The target was a PRC-barrel domain-containing protein from Archaeoglobi.

Target sequence: MEMICKFVVKDGKIIGESIDVFENNLIVKSGSDFIGIPLESVVEVDKERITVKDFDESLAKEVGKKWMVEKSKPVSLEELEKMGL

Starting antibody Fv, with heavy chain (HC) and light chain (LC) each numbered sequentially: VH: DVQLQESGPSLVKPSQTLSLTCSVTGDSVTSGLWSWIRKFPGNRLEYMGYVSSSGSTYYNPSLKSRISITRDTSKNQYYLDLNSVTTEDTATYYCANGYLDYWGQGTLVTVSA VL: DIVLTQSPATLSVTPGNSVSLSCRASQSVATLLHWYQQKSHESPRLLIKYGDSLMSGIPSRFRGRGRGTRFRLSINSVETEDFGMYFCQQDMEPPWTFGGGTKLEIK

Backbone model:
Amino acid sequence: MEMICKFVVKDGKIIGESIDVFENNLIVKSGSDFIGIPLESVVEVDKERITVKDFDESLAKEVGKKWMVEKSKPVSLEELEKMGL
Amino acid sequence: DVQLQESGPSLVKPSQTLSLTCSVTGDSVTSGLWSWIRKFPGNRLEYMGYVSSSGSTYYNPSLKSRISITRDTSKNQYYLDLNSVTTEDTATYYCANGYLDYWGQGTLVTVSA
Amino acid sequence: DIVLTQSPATLSVTPGNSVSLSCRASQSVATLLHWYQQKSHESPRLLIKYGDSLMSGIPSRFRGRGRGTRFRLSINSVETEDFGMYFCQQDMEPPWTFGGGTKLEIK
Repeated sequence: MEMICKFVVKDGKIIGESIDVFENNLIVKSGSDFIGIPLESVVEVDKERITVKDFDESLAKEVGKKWMVEKSKPVSLEELEKMGL
Repeated sequence: DVQLQESGPSLVKPSQTLSLTCSVTGDSVTSGLWSWIRKFPGNRLEYMGYVSSSGSTYYNPSLKSRISITRDTSKNQYYLDLNSVTTEDTATYYCANGYLDYWGQGTLVTVSA
Repeated sequence: DIVLTQSPATLSVTPGNSVSLSCRASQSVATLLHWYQQKSHESPRLLIKYGDSLMSGIPSRFRGRGRGTRFRLSINSVETEDFGMYFCQQDMEPPWTFGGGTKLEIK
């Protein structure tokens, strides 16, 4: 995806790396922390970077927690095979 | 694009300090994270640690006080020092950027009496 | 530490056939799992980040899938340049551990 594996920049500073898009949020990994930034806060996407404007940091942390729970749910071998082939 | 190259001795005696240099071109060691990884005989990879843009470090707990990663911003280099080596430290040592998408060619270091 | 178990240890395949390599984590890593290829006398090459995101320049015959504790790398129609070692790595928590690898070799 064009939204993943890019540096996420706010106010000229790298705040993390984009790792997923989830429920209209850009999921950003910063060290051991995860946040979800609303896609409406994305200002620009280029080859290496995603620039974001201000967002509610408290809500972003809650979205990151929801993403972690959802992405930690088990996947069956059947699901893996259907997604691959 | 970013290029990394390891240099240092290929043979180190037990109890000595293993010291390696990574030379970086195409990016600054003051920007991002700069890592050391090693591969043991038998193809086991181990993430050793990094030095950050601010000079702060992370070290794998398995290496504890034996490891030191430093940098010289004027030379655009960063370094690995591993103290008190044993034959179990024989490995190919790689430098890499923080996202591990750019790697050096690797250098084999043998620890042998 | 999160342990990654790769299977099989060795996979023999005739070029043109498809294969699937498995990586299992001892605890959830969400989608924070990456795949590397390492050919003889080369450094590791990042193929896939975050479970399924193919890196630029990597052929589309490579595909990653999975989440939580189960991940798979598939290679559709293996080519002769694909033989070598394949490693998974978790990025969930330090130390950022690697799997033991799968050797892909010609049958």

All structures and effects on binding are a prediction model's estimates, not measurements.

## Variant 1

HC S54D with LC M92F was predicted to bind better than the starting design and became the baseline. In CDR-L3, Met92 had packed against target Met68, whereas Phe92 also reached target Phe34 and Trp67, a hydrophobic patch well suited to an aromatic ring. HC position 54 made no stable contact in either form. The pose shifted, letting HC Ser31 and Gly32 hydrogen bond to the backbone of target Ile14. The phenylalanine was the likelier contributor, although it was not tested alone.

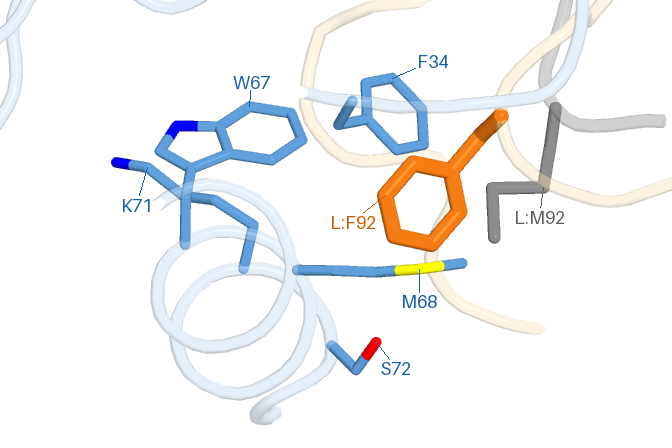
LC M92F near target Phe34, Trp67 and Met68, with the old side chain in gray, the new one in orange and target residues in blue. These views use one predicted model apiece and draw its polar contacts as dashes; the text goes by what most predictions agree on, which may be fewer bonds.

## Variant 2

Computed binding went down with HC Y50W and LC Y50G, and the baseline was kept. LC Tyr50, in CDR-L2, had lain against target Cys5, Glu17 and Ile19 and hydrogen bonded to Glu17; glycine supplied none of this. In CDR-H2, Trp50 still touched target Gly31 but lost the tyrosine's hydrogen bond to the backbone of target Ser32. Either loss could have mattered.

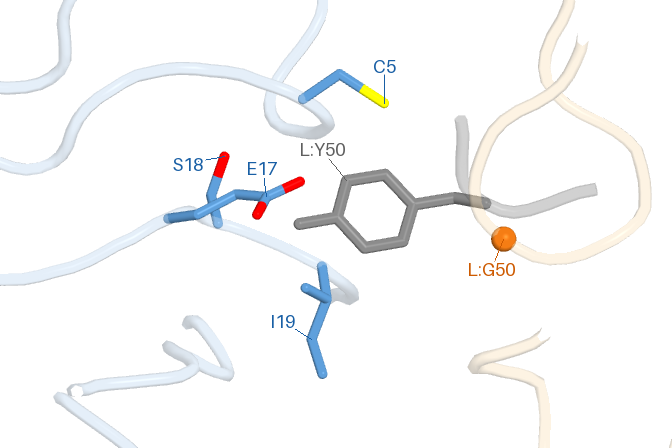
LC Y50G beside target Cys5, Glu17 and Ile19.

## Variant 3

HC S31T with LC T31S/D91L left predicted binding about the same and was not adopted. In CDR-L3, Leu91 remained against target Lys29 but lacked the aspartate's salt bridge and backbone hydrogen bond. HC Thr31 lost the bond to target Ile14, while LC position 31 had little contact either way. New contacts, including one between LC Tyr50 and target Lys29, may have compensated. The salt bridge appeared dispensable in this combination.

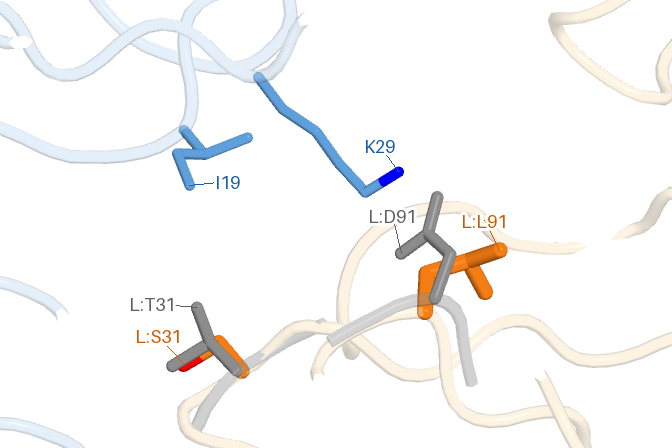
LC D91L and T31S with target Ile19 and Lys29.

## Variant 4

HC Y99E with LC Y50W/D91E was roughly level with the baseline by the score and did not replace it. LC Trp50 preserved the hydrogen bond to target Glu17 and packed against target Ile19 and Lys29, while LC Glu91 kept the salt bridge to Lys29. In CDR-H3, Tyr99 had covered target Phe7, Ile14, Gly16 and Glu17, but Glu99 touched only Phe7. The pose moved, and added CDR-L1 contacts with target Met68, Lys71 and Ser72 possibly offset the HC losses.

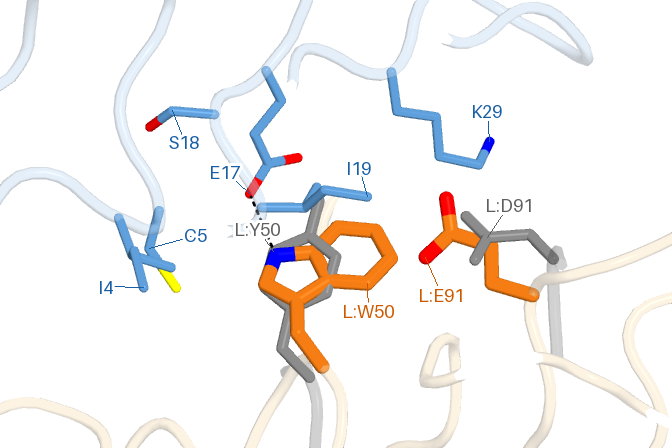
LC Y50W and D91E near target Glu17, Ile19 and Lys29.

## Variant 5

HC S31A/Y50W/Y99M was expected to be a weaker binder than the baseline and was discarded. Ala31 lost the hydrogen bond to target Ile14, and Trp50 no longer engaged target Gly31 or Ser32. In a shifted pose, Met99 kept target Phe7 and Glu17 but traded Ile14 and Gly16 for Cys5 and Lys6. HC Y50W had also appeared in variant 2, which suggested, without isolating the effect, that tyrosine fitted this target loop better.

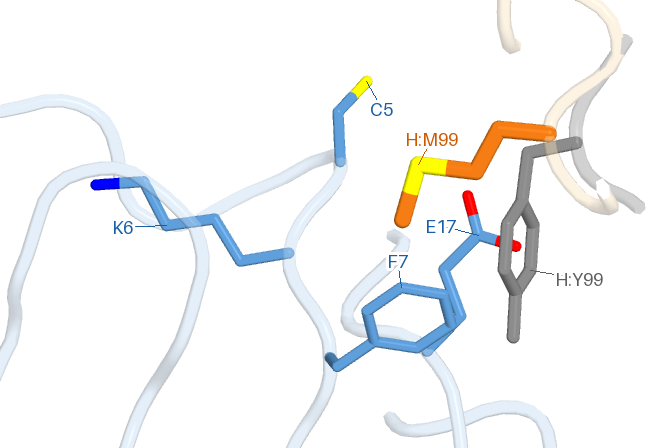
HC Y99M near target Cys5, Lys6, Phe7 and Glu17, with the old binder superimposed on the new pose.

## Variant 6

HC N97I with LC L32F/F92I was predicted to bind far worse and was rejected. No reliable pose emerged, so the new contacts could not be assessed. In the baseline, LC Leu32 of CDR-L1 sat against target Ile19, Lys29 and Phe34, and LC Phe92 shared Phe34; HC Asn97 only grazed target Phe7. Enlarging one hydrophobic side chain while shrinking the other may have spoiled the fit around target Phe34.

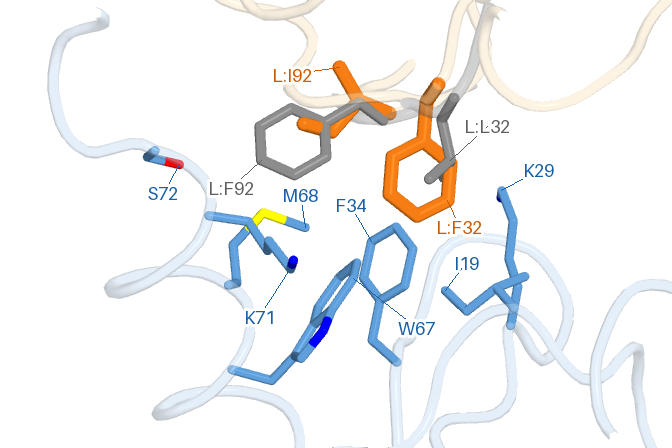
LC L32F and F92I with target Ile19, Lys29, Phe34 and Trp67.

## Variant 7

Computed binding fell sharply with LC S28N/D91W, and the baseline stood. Again, the complex could not be placed with confidence. LC Ser28 had hydrogen bonded to the backbone of target Lys71 and touched Ser72, while LC Asp91 had paired with target Lys29. Because leucine and glutamate had been tolerated at position 91, tryptophan's bulk was a more plausible problem than the lost charge, though Asn28 may also have contributed.

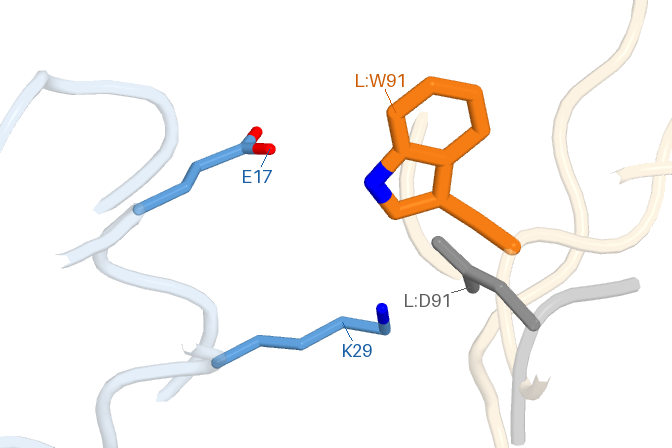
LC D91W near target Glu17 and Lys29.

## Variant 8

HC Y99A with LC Y50D was inferior to the baseline by the score and was dropped. HC Ala99 gave up the tyrosine's contacts from target Phe7 to Glu17. LC Asp50 replaced ring packing and a hydrogen bond with a negative charge close to target Glu17, where repulsion would be expected. The CDR-H1 bonds to target Ile14 also disappeared.

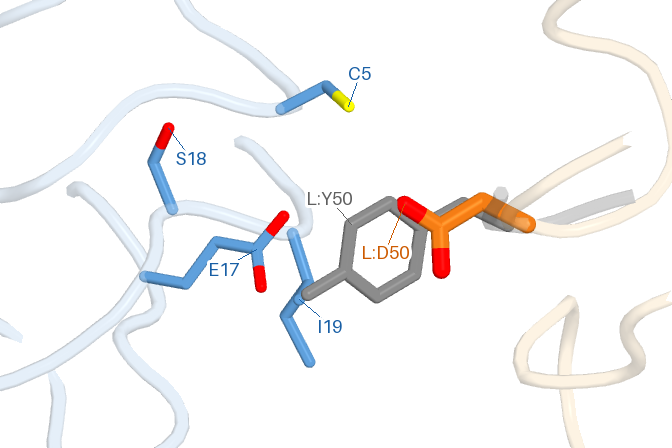
LC Y50D beside target Cys5, Glu17 and Ile19.

## Variant 9

HC L33Q with LC S28Q/A30Y was expected to reduce affinity and was not retained. LC Ala30 had touched only target Lys71, whereas Tyr30 spread across target Trp67, Met68, Lys71 and Ser72. LC Gln28 bonded to the backbone of target Ser72 instead of Lys71. However, the pose shifted, HC Gln33 and Tyr50 lost target Gly31, and HC Asp27 approached the like-charged target Glu48. The larger CDR-L1 side chains may have gained local contact at the HC's expense.

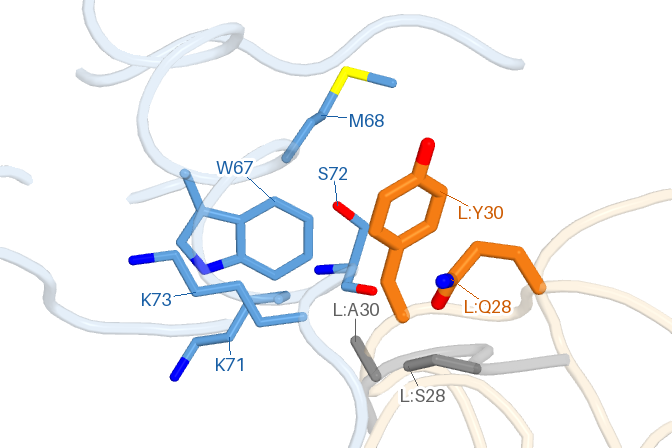
LC A30Y and S28Q beside target Trp67, Met68, Lys71 and Ser72.

## Variant 10

Computed binding went up with HC G32F and LC S53M, which joined the variant 1 mutations in a new baseline. In CDR-H1, Phe32 exchanged glycine's backbone hydrogen bond with target Ile14 for packing against Ile14 and Gly16. A target glycine leaves room for a ring to lie close to the strand. In CDR-L2, Met53 extended the serine's contact with target Cys5 to Glu2 and Ile4. Both mutations added nonpolar contact, which probably outweighed the lost hydrogen bonding.

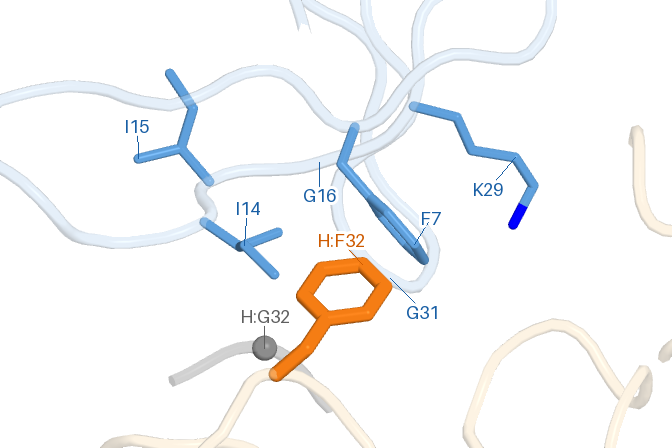
HC G32F near target Phe7, Ile14 and Gly16.

## Variant 11

LC D91Y/W96L was expected to be a much weaker binder, so variant 10 remained the baseline. Tyr91 lost the salt bridge to target Lys29, although it still touched that residue and hydrogen bonded to target Glu17. Leu96, also in CDR-L3, abandoned the tryptophan's contacts with target Gly31 and Ser32. As the pose changed, HC Phe32 left target Ile14 and Gly16. Like variant 7, this was consistent with a poor fit for large rings at LC position 91, but the missing tryptophan could also have been responsible.

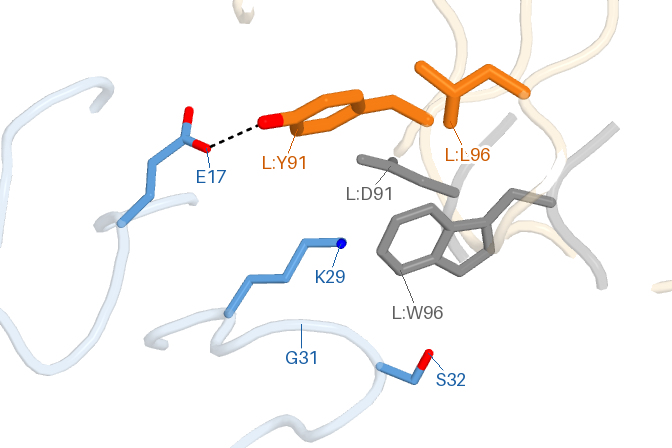
LC D91Y and W96L with target Glu17, Lys29, Gly31 and Ser32.

## Variant 12

LC D91V/F92L was predicted to bind worse and was set aside. Val91 packed against target Lys29 and made a backbone hydrogen bond to it, but no salt bridge. Leu92 held target Phe34 and Met68 while losing Trp67 and Lys71. Since an aliphatic residue at position 91 had been tolerated in variant 3, reduced coverage by position 92 seemed the likelier cause.

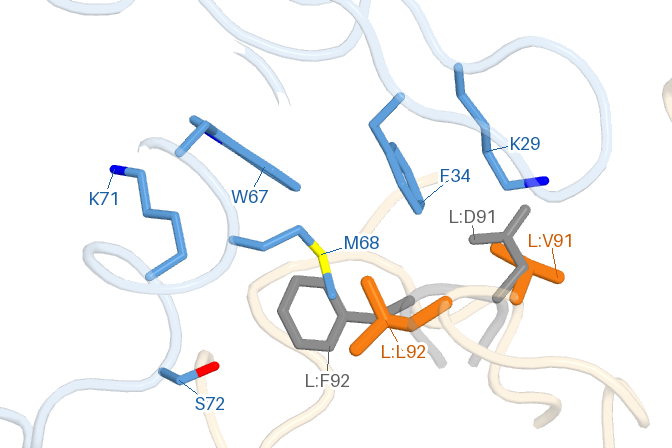
LC F92L and D91V with target Lys29, Phe34, Trp67, Met68 and Lys71.

## Variant 13

HC F32Y/Y58D with LC T31D was superior by the score and was carried forward as the baseline. HC Tyr32 retained target Ile14 and Gly16 and also reached Phe7. In CDR-H2, Tyr58 had made no lasting contact, whereas Asp58 hydrogen bonded to target Ser32, a natural partner for a carboxylate. LC position 31 stayed out of contact. The two HC mutations offered plausible explanations, but their contributions could not be separated.

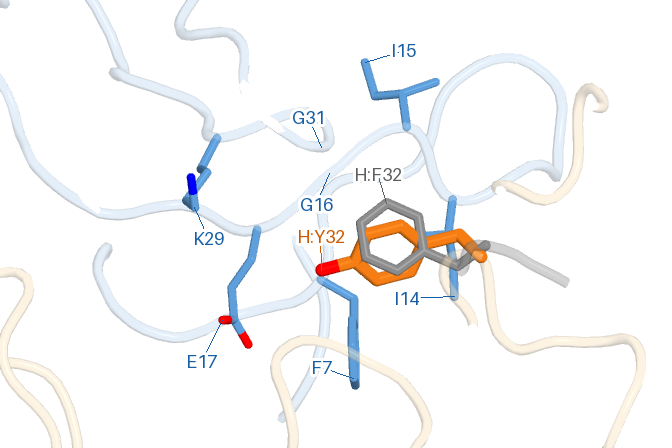
HC F32Y near target Phe7, Ile14 and Gly16.

## Variant 14

HC D58E with LC S28D was expected to reduce affinity greatly and was rejected. HC Glu58 kept the hydrogen bond to target Ser32. LC Asp28 lost the serine's bond to the backbone of target Lys71 and only brushed Lys71, Ser72 and Lys73, forming no salt bridge with either lysine. LC framework residue Arg70 also released target Leu80 and Leu85. These losses pointed toward Asp28, although they did not fully explain the size of the drop.

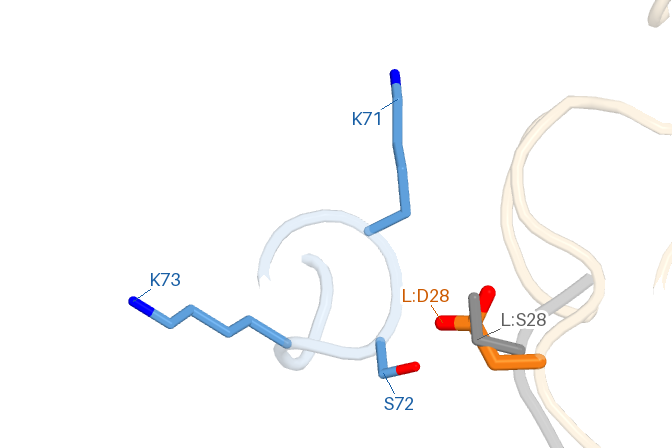
LC S28D beside target Lys71, Ser72 and Lys73.

## Variant 15

With LC L32T/F92I, computed binding went down, leaving the baseline unchanged. The smaller, polar Thr32 lost target Lys29 and Phe34 and scarcely reached Ile19. Ile92 still covered target Phe34, Trp67 and Met68, but not Lys71. Thinner hydrophobic packing around target Phe34 probably accounted for the decline.

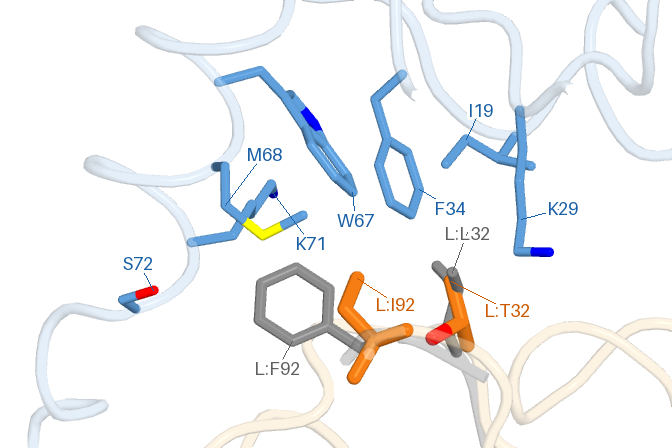
LC F92I and L32T with target Ile19, Lys29, Phe34, Trp67 and Lys71.

## Variant 16

HC Y32G with LC F92M, which restored both starting residues, was predicted to bind worse than the baseline and was not kept. HC Gly32 and Ser31 regained their hydrogen bonds to target Ile14, but the ring's packing on target Phe7, Ile14 and Gly16 was gone. LC Met92 touched target Phe34 and Trp67 while missing Met68 and Lys71. The result supported the two aromatic residues as a pair.

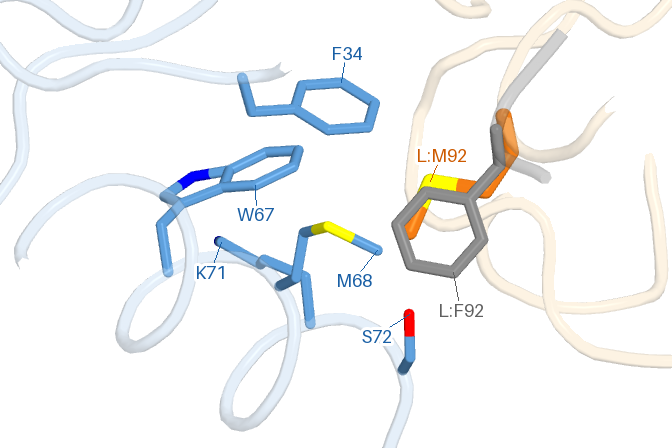
LC F92M near target Phe34, Trp67, Met68 and Lys71.

## Variant 17

HC T30I with LC K49M/F92W was expected to be a weaker binder and was discarded. At LC framework position 49, methionine removed the lysine's salt bridge to target Glu17 and most of its contact with Cys5. LC Trp92 touched the same target residues as phenylalanine, but LC Ser28 lost target Lys71 and Ser72, perhaps because of the larger ring. HC Ile30 added only a glancing contact with target Ile14. The lost salt bridge and the CDR-L1 disturbance were both plausible causes.

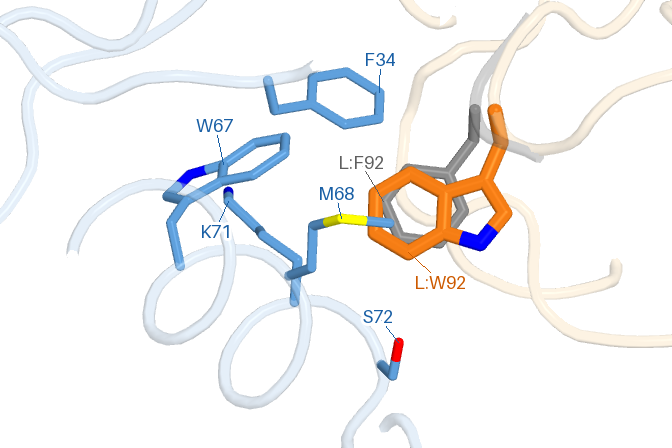
LC F92W near target Phe34, Trp67, Met68 and Lys71.

## Final design and target preferences

Variant 13 was the best design overall, carrying HC G32Y/S54D/Y58D and LC T31D/S53M/M92F. It had a confidently modelled interface and was predicted to bind far better than the starting design.

Final sequence: VH: DVQLQESGPSLVKPSQTLSLTCSVTGDSVTSYLWSWIRKFPGNRLEYMGYVSSDGSTDYNPSLKSRISITRDTSKNQYYLDLNSVTTEDTATYYCANGYLDYWGQGTLVTVSA VL: DIVLTQSPATLSVTPGNSVSLSCRASQSVADLLHWYQQKSHESPRLLIKYGDMLMSGIPSRFRGRGRGTRFRLSINSVETEDFGMYFCQQDFEPPWTFGGGTKLEIK

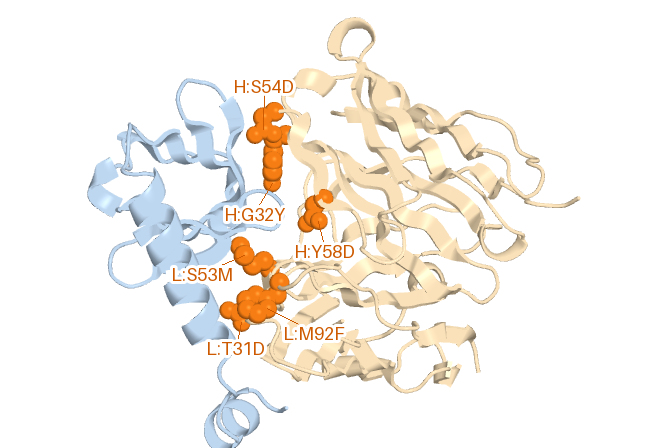
The final complex, with the target in pale blue, the binder in pale orange and side chains that differ from the start as orange spheres.

The predictions favored aromatic packing on two target patches: LC Phe92 on Phe34, Trp67, Met68 and Lys71, supported by LC Leu32, and HC Tyr32 on Phe7, Ile14 and Gly16. Target Glu17 was best served by a positive charge at LC position 49 and a hydrogen-bonding ring at LC position 50. The target surface from Lys29 to Ser32 was met by HC Tyr50, Asp58 and Tyr99 and by LC Trp96. At LC position 91, moderate size appeared more important than charge. Small LC Ser28 and Ala30 suited target Lys71 and Ser72. LC framework arginines 65, 67, 70 and 72 held the target's C-terminal segment, although they were never varied.

Because mutations always came in groups, these preferences were inferences. The predictions disfavored large rings at LC position 91, glycine or aspartate at LC position 50, tryptophan at HC position 50, and every tested replacement of LC Ser28, Leu32 or Phe92.